The target was a Lichtheimia protein containing a hydrophobic surface binding protein A domain. Its site was a largely helical, leucine-rich patch bordered by polar side chains.

Target sequence: MKFTTITAIAVALTTVNAFSINRRATSTCGEDLDAMDNQFDVLDKLSRSWTPSIGGYLGALKAQQEASKLQSIVVSATKSCHYSSPPSEEETEHAMRQLDDMIPRMESYLDHIAAQKAQYDSVLLVSPLVKNNLKSMHAKTNELKKVVLNSTPEAHYDKMAGYFNQIDDAYGRVYGVYGH

The starting design was a 67-residue minibinder that met this site with its second and third helices: MSELQKLAKFLVRIAEEAFEDDESMAETLKEMEKKIDTANDDELVRIIVFGLLMLYQRFQEEEEEEE

Backbone model:
Amino acid sequence: MKFTTITAIAVALTTVNAFSINRRATSTCGEDLDAMDNQFDVLDKLSRSWTPSIGGYLGALKAQQEASKLQSIVVSATKSCHYSSPPSEEETEHAMRQLDDMIPRMESYLDHIAAQKAQYDSVLLVSPLVKNNLKSMHAKTNELKKVVLNSTPEAHYDKMAGYFNQIDDAYGRVYGVYGH
Amino acid sequence: MSELQKLAKFLVRIAEEAFEDDESMAETLKEMEKKIDTANDDELVRIIVFGLLMLYQRFQEEEEEEE
């Protein structure tokens, strides 16, 4: 039963990915960056409402589900922000403003996750789930970083790299708490 | 090995198959399996509950994707 379900889902994901991801893959870089920003707000609110009660596992898995959605959005952005010809100055500046606006929301979420570690530790094996989600999110964000920096005109490169340095620093702070 | 340990290991191994394509969950399940070897009965029950909830979530995600 389980293997049959998994096989059917893999086939459905392949078929759904061909149709659904093509629709999703037509999203613009700007739309994907906005969706990332919105998803950090969702994650921030979820983390702040989480408690280490008996229902804490359900809350942790809901947060993992929303973190998985963020990862899908980052993957979409990696495709949509991959320009075959250089983006315009206006497109580049718009993306920089979107990252600048998003970073405080991302920092709010990640710094709260770091501050909340003792509560996650109080529920067996929740901290490992949180840590593994953070690792996966950061890895996908690093792929986006490569694509965006490779497409960024020389005049804006240092400023764009600065935004990704702020992002890496935020992940570094939370890793310092979770024992990376 | 206690009967509760056997159940926890069986369940975690089922979950590992269900999440083999999800690196974050797969790594968490490896840590859960490792913990079983040193877990007391209360900890084993928590591992079993966590694994069941992971499988439940996986089934719900599969249903949502089917449309």

All structures and binding effects described here were computed, not measured. Residues of the target are called such, and all others belong to the binder.

The first design carried D22N+E27D+E31D. Loop residue D22 had grazed target Q64, while in helix 2, E27 had formed a salt bridge with target K135 and E31 a hydrogen bond with target N132. Predicted affinity improved over the start, and all three substitutions were kept. N22 lay near target Q64 and S68, D27 traded the salt bridge for packing against target N132, and D31 kept its hydrogen bond while meeting target P128. Elsewhere, M25 gained target L61 and F50 lost target L129. Shorter side chains may have fitted better around target N132, but no single substitution could be credited.

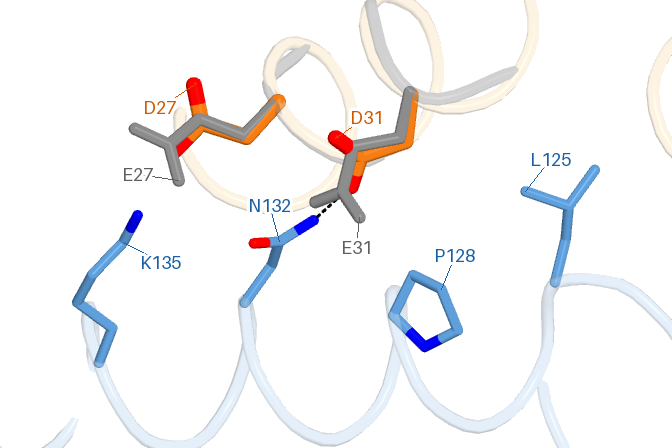
E27D and E31D near target P128, N132 and K135, with the old binder laid onto the new pose (old side chains gray, new ones orange, target residues blue). Each close-up shows one of several predicted models, with close polar atoms joined by dashes; a bond that most other predictions lack is treated as absent in the text.

M25Q+K35F altered helix 2, where M25 had rested against target L61 and Q64 and K35 had brushed target L124. The pair was predicted to leave the binder binding far less tightly than the best design so far. No reliable pose emerged, so there were no new contacts to read. Polar glutamine was perhaps a poor partner for target L61, though the bulky phenylalanine could also have been responsible.

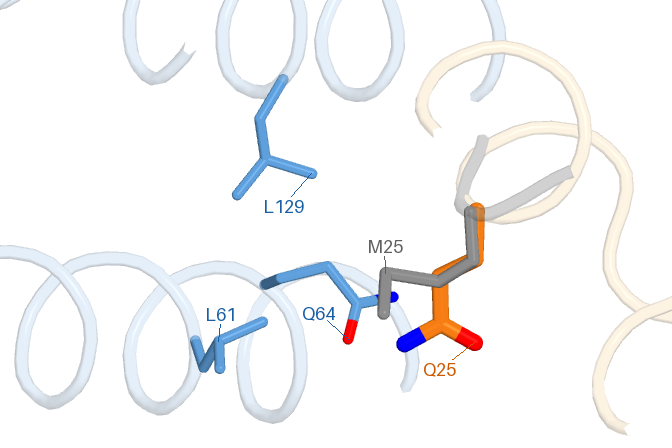
M25Q laid onto the earlier pose, with target L61, Q64 and L129.

In S24D+Q57Y+E62K, the original S24 had touched target N132 and hydrogen-bonded to target N133, Q57 had lain against target L61, and E62 had lacked a steady partner. The variant's computed affinity sank far below that of the best design so far. The binder could not be placed with confidence. A charge at position 24 or a large ring at 57 may have been hard to accommodate.

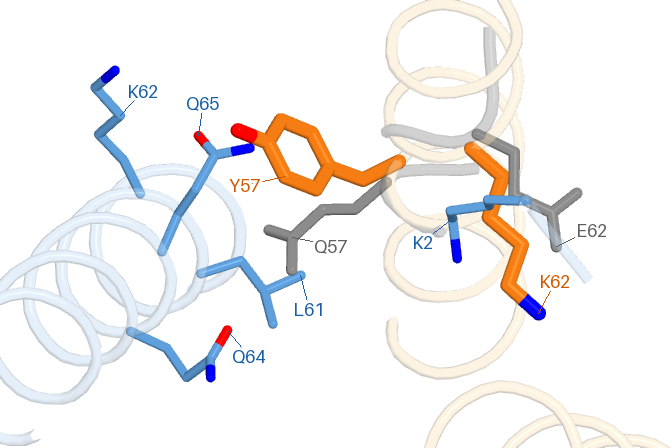
Q57Y and E62K laid onto the earlier pose, with target L61, K62, Q64 and Q65.

E43D+E66D+E67Q shortened E43, which had leaned on target L124 from helix 3, and changed two C-terminal residues with no lasting target contact. The predicted effect on affinity was strongly detrimental. D43 still met target L124 and K35 gained target L125, but I47 lost both leucines and D31 lost target P128. This suggested that the binder had shifted at the expense of hydrophobic packing.

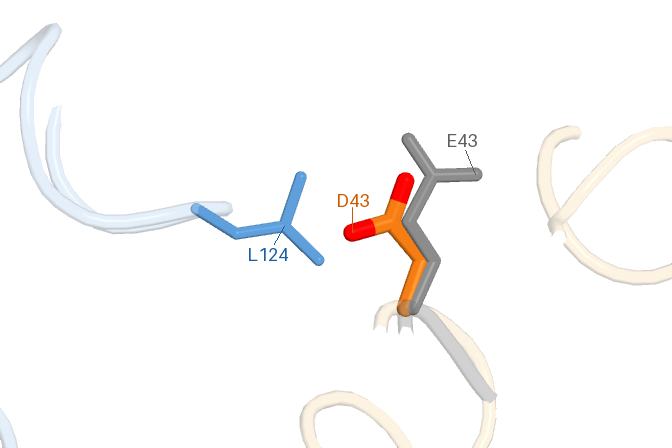
E43D beside target L124, with the old binder laid onto the new pose.

M54W+Q57M replaced two helix 3 residues that had both pressed against target L61. Modelled affinity declined steeply from the best design so far, and no dependable complex was obtained. Both new side chains were hydrophobic, but the rigid tryptophan may have been too large for a space that flexible methionine could fill.

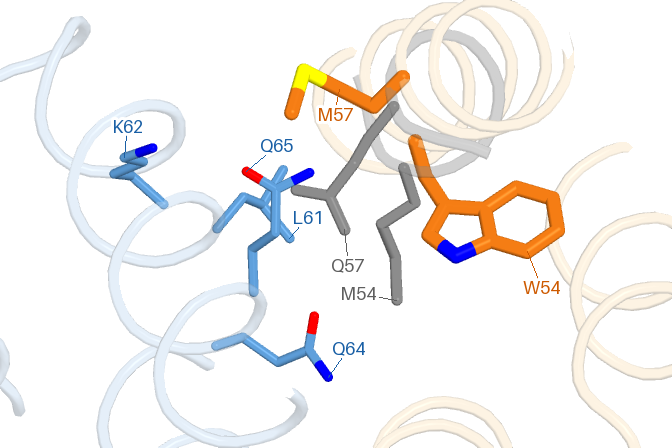
M54W and Q57M laid onto the earlier pose, with target L61, K62, Q64 and Q65.

Next came E43L+L53Y+E66N. E43 had contacted target L124, L53 had contacted target L58, and E66 had made no steady contact. By prediction, these substitutions left the binder holding the target much less tightly. Its pose was uncertain. Tyrosine might have disrupted the fit between two leucines, although this design, like the earlier one with D43, also gave up E43.

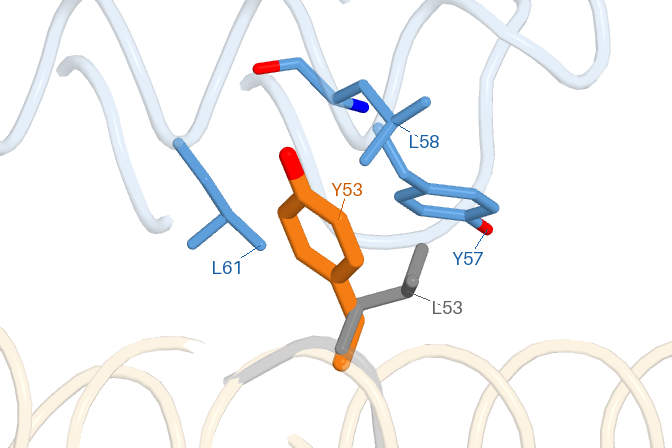
L53Y laid onto the earlier pose, with target Y57, L58 and L61.

In N22Y+M54F+Q57R, the outgoing N22 had skimmed target Q64 and S68, while M54 and Q57 had shared target L61. The variant's expected affinity fell far below that of the best design so far, with no trustworthy pose. An aromatic ring at position 54 was again a possible cause, but it had again arrived with a change at 57, so its effect could not be separated.

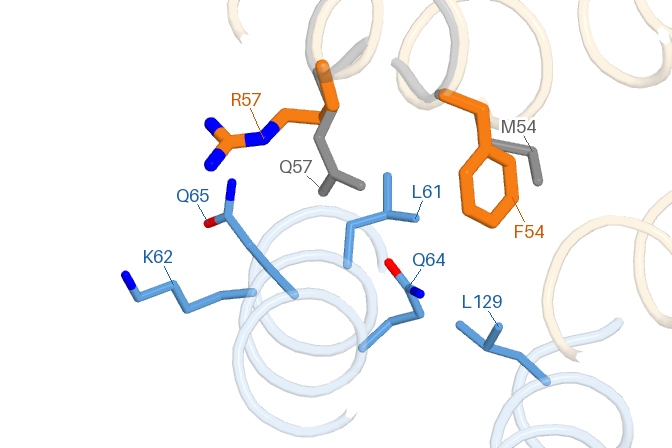
M54F and Q57R laid onto the earlier pose, with target L61, Q64, Q65 and L129.

V49E changed only a helix 3 valine that had no consistent contact with the target. The computed effect on affinity was severely detrimental. No convincing pose was found, and direct contacts did not explain the loss. The valine may have supported the binder's own fold, or the new charge may have sat too close to the hydrophobic interface.

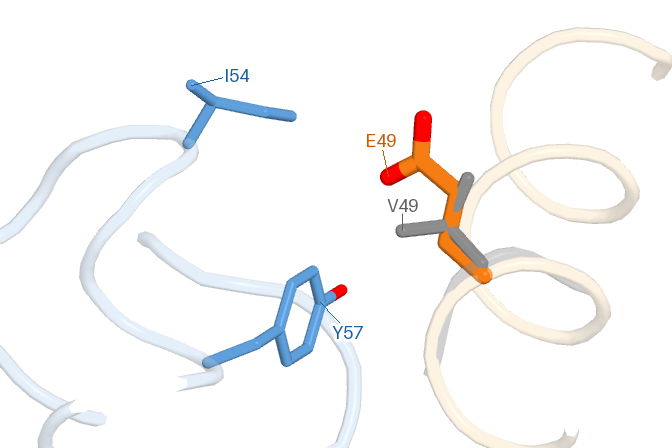
V49E laid onto the earlier pose, with target I54 and Y57.

S24A removed the hydroxyl from a helix 2 serine that had sat against target N132 and N133 and hydrogen-bonded to the latter. Predicted affinity improved over the best design so far, and the substitution was carried forward. A24 touched both asparagines without the hydrogen bond. Alanine favors helices and costs less to remove from water than serine, which plausibly outweighed the lost bond.

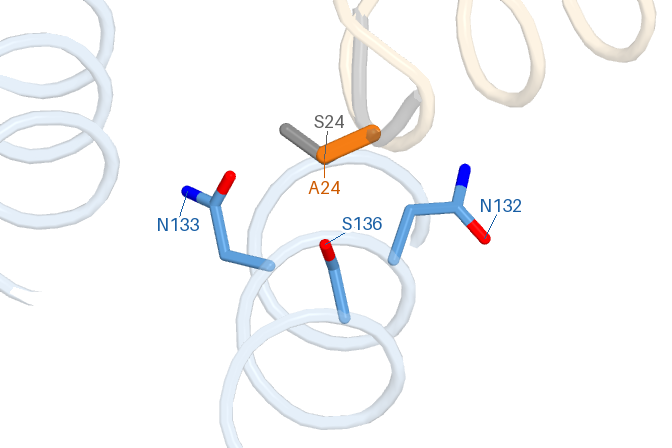
S24A near target N132, N133 and S136, with the old binder laid onto the new pose.

M32A trimmed a helix 2 methionine that had lain on target L125. In the model, this left the binder binding less tightly. A32 still reached that leucine, but I47 lost it, and E61 lost target Q65. The longer side chain probably covered the leucine more fully and helped keep helix 3 seated.

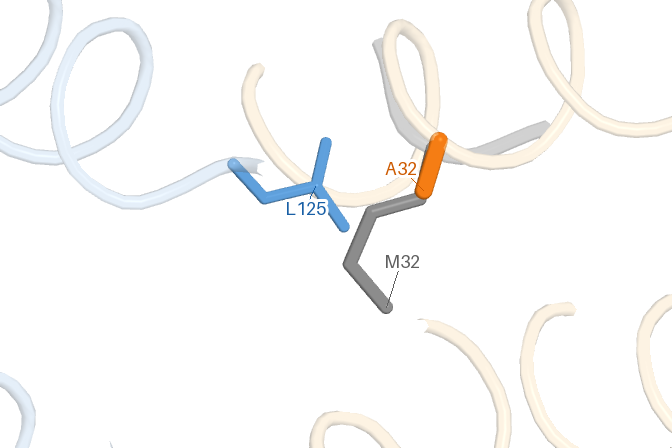
M32A beside target L125.

E17M+E23D+F50Q spanned all three helices. E17 had no regular target partner and E23 had only just reached target S136, whereas F50 had nestled among target Y57, L61 and L125. The variant's predicted affinity dropped far below that of the best design so far, and its placement was unresolved. Replacing the ring in that hydrophobic cluster with a polar amide was the likeliest cause, though F50Q was not tested alone.

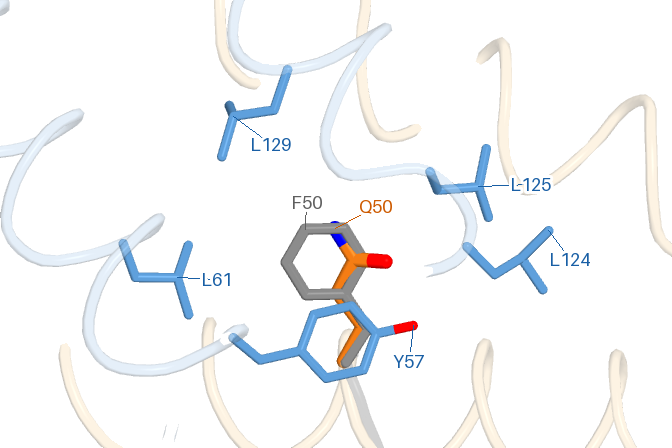
F50Q laid onto the earlier pose, with target Y57, L61 and L125.

R46E+E62M reversed the charge of R46, which had lain along target L124, and replaced E62, which had no stable contact. The expected effect on affinity was heavily detrimental. The modelling gave no reliable arrangement. Glutamate offers a leucine less aliphatic surface than arginine does, and it may also have repelled E43, one helical turn away.

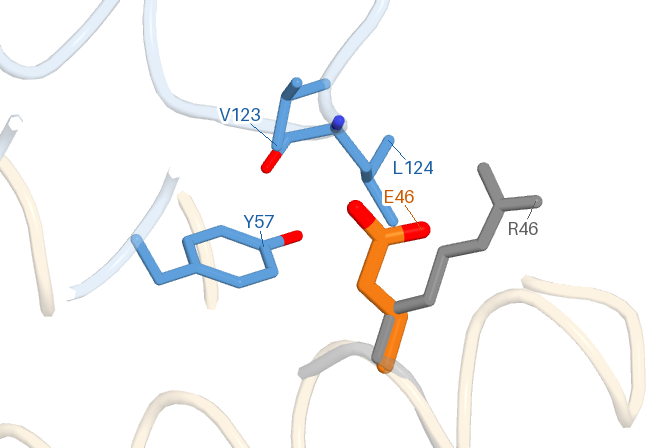
R46E laid onto the earlier pose, with target Y57, V123 and L124.

In K35L+Q57T, the old K35 had made glancing contact with target L124, and Q57 had rested on target L61. Computed affinity improved over the best design so far, and both substitutions were kept. L35 settled against target L125, although I47 lost that contact. T57 retained target L61 and formed a backbone-mediated hydrogen bond with target Q65. An aliphatic partner for the leucine, a more compact residue at 57, or both could have explained the gain.

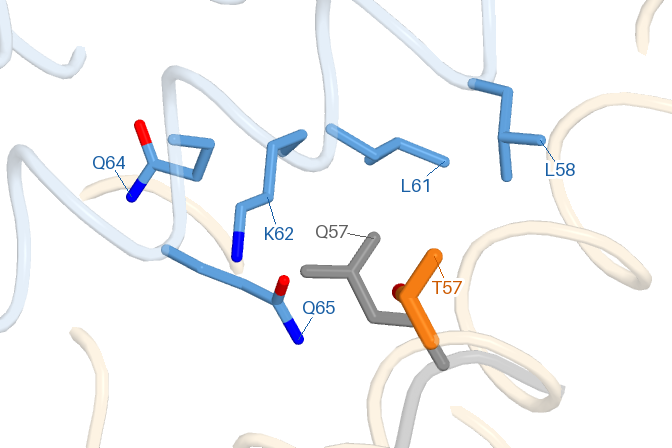
Q57T with target L58, L61, Q64 and Q65.

M32A+T57Q shortened M32, a partner of target L125, and reverted T57, which had engaged target L61 and Q65. The pair was expected to leave the binder binding less tightly. A32 still touched target L125, while Q57 lay against target Q65 without the hydrogen bond or the contact with target L61. Because M32A alone had already lowered predicted affinity, the reversion's share remained unknown.

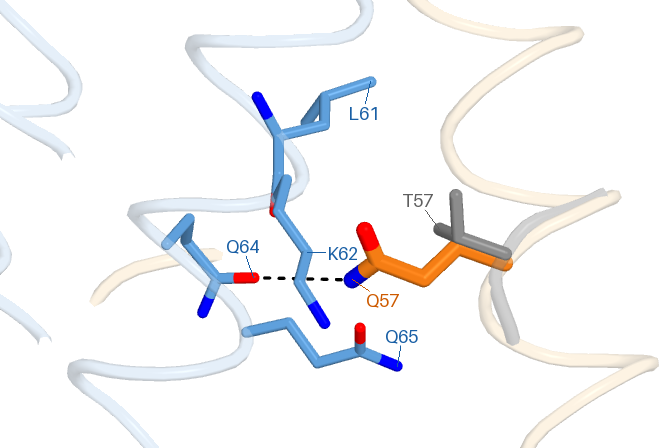
T57Q near target L61 and Q65, with the old binder laid onto the new pose.

D27F put an aromatic ring in place of a helix 2 aspartate that had abutted target N132. The variant's modelled affinity sank below that of the best design so far. F27 still met target N132 and E23 gained a hydrogen bond to target S136, but T57 lost target L61. A large nonpolar ring probably gained little at this polar edge and may have tilted the binder.

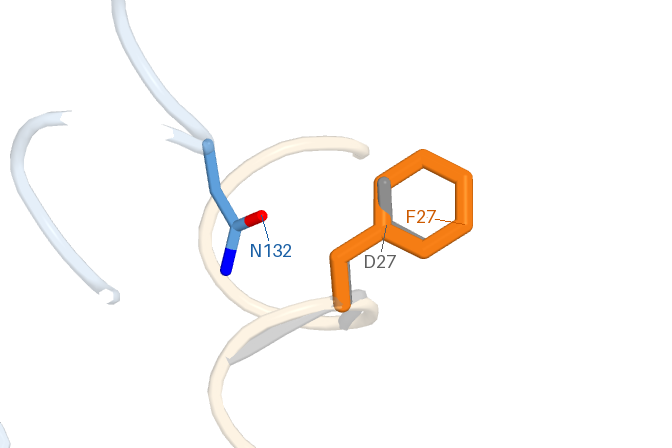
D27F beside target N132, with the old binder laid onto the new pose.

The best design overall carried D22N+S24A+E27D+E31D+K35L+Q57T. It was predicted to bind far better than the start, and its interface was modelled with confidence.

Final sequence: MSELQKLAKFLVRIAEEAFEDNEAMADTLKDMEKLIDTANDDELVRIIVFGLLMLYTRFQEEEEEEE

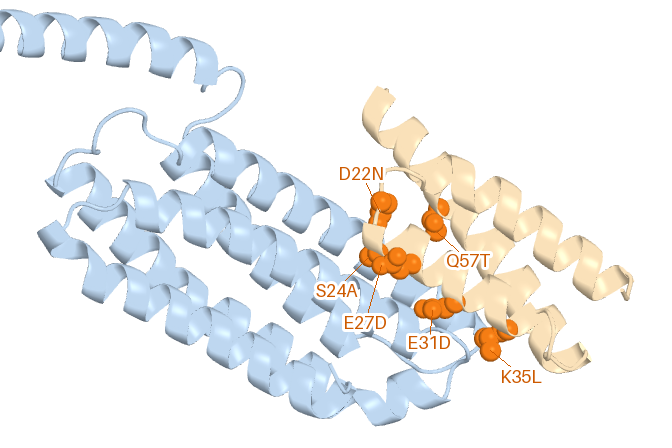
The whole final complex, with the target pale blue, the binder pale orange and the side chains that differ from the start as orange spheres.

The predictions favored a binder that covered the target's leucines with closely fitting nonpolar side chains. Aromatic F50 sat among target Y57, L61 and L125, flexible M54 lay on target L61, and M32 and L35 shared target L125. The long side chains of E43 and R46 flanked target L124, Y56 met target L58, and compact T57 engaged target L61 and Q65. Around target N132 and N133, the predictions favored small or short residues: A24, D27 and the hydrogen-bonding T28 and D31. Nearby, N22 hydrogen-bonded to target S68, E23 formed a salt bridge with target K140, and M25 rested on target Q64.

Single substitutions argued against alanine at 32, phenylalanine at 27 and glutamate at 49. Less certainly, since the changes came in combination, the predictions also disfavored polar residues at 25 and 50, aromatic rings at 53 and 54, large replacements at 57, loss of glutamate at 43 and charge reversal at 46.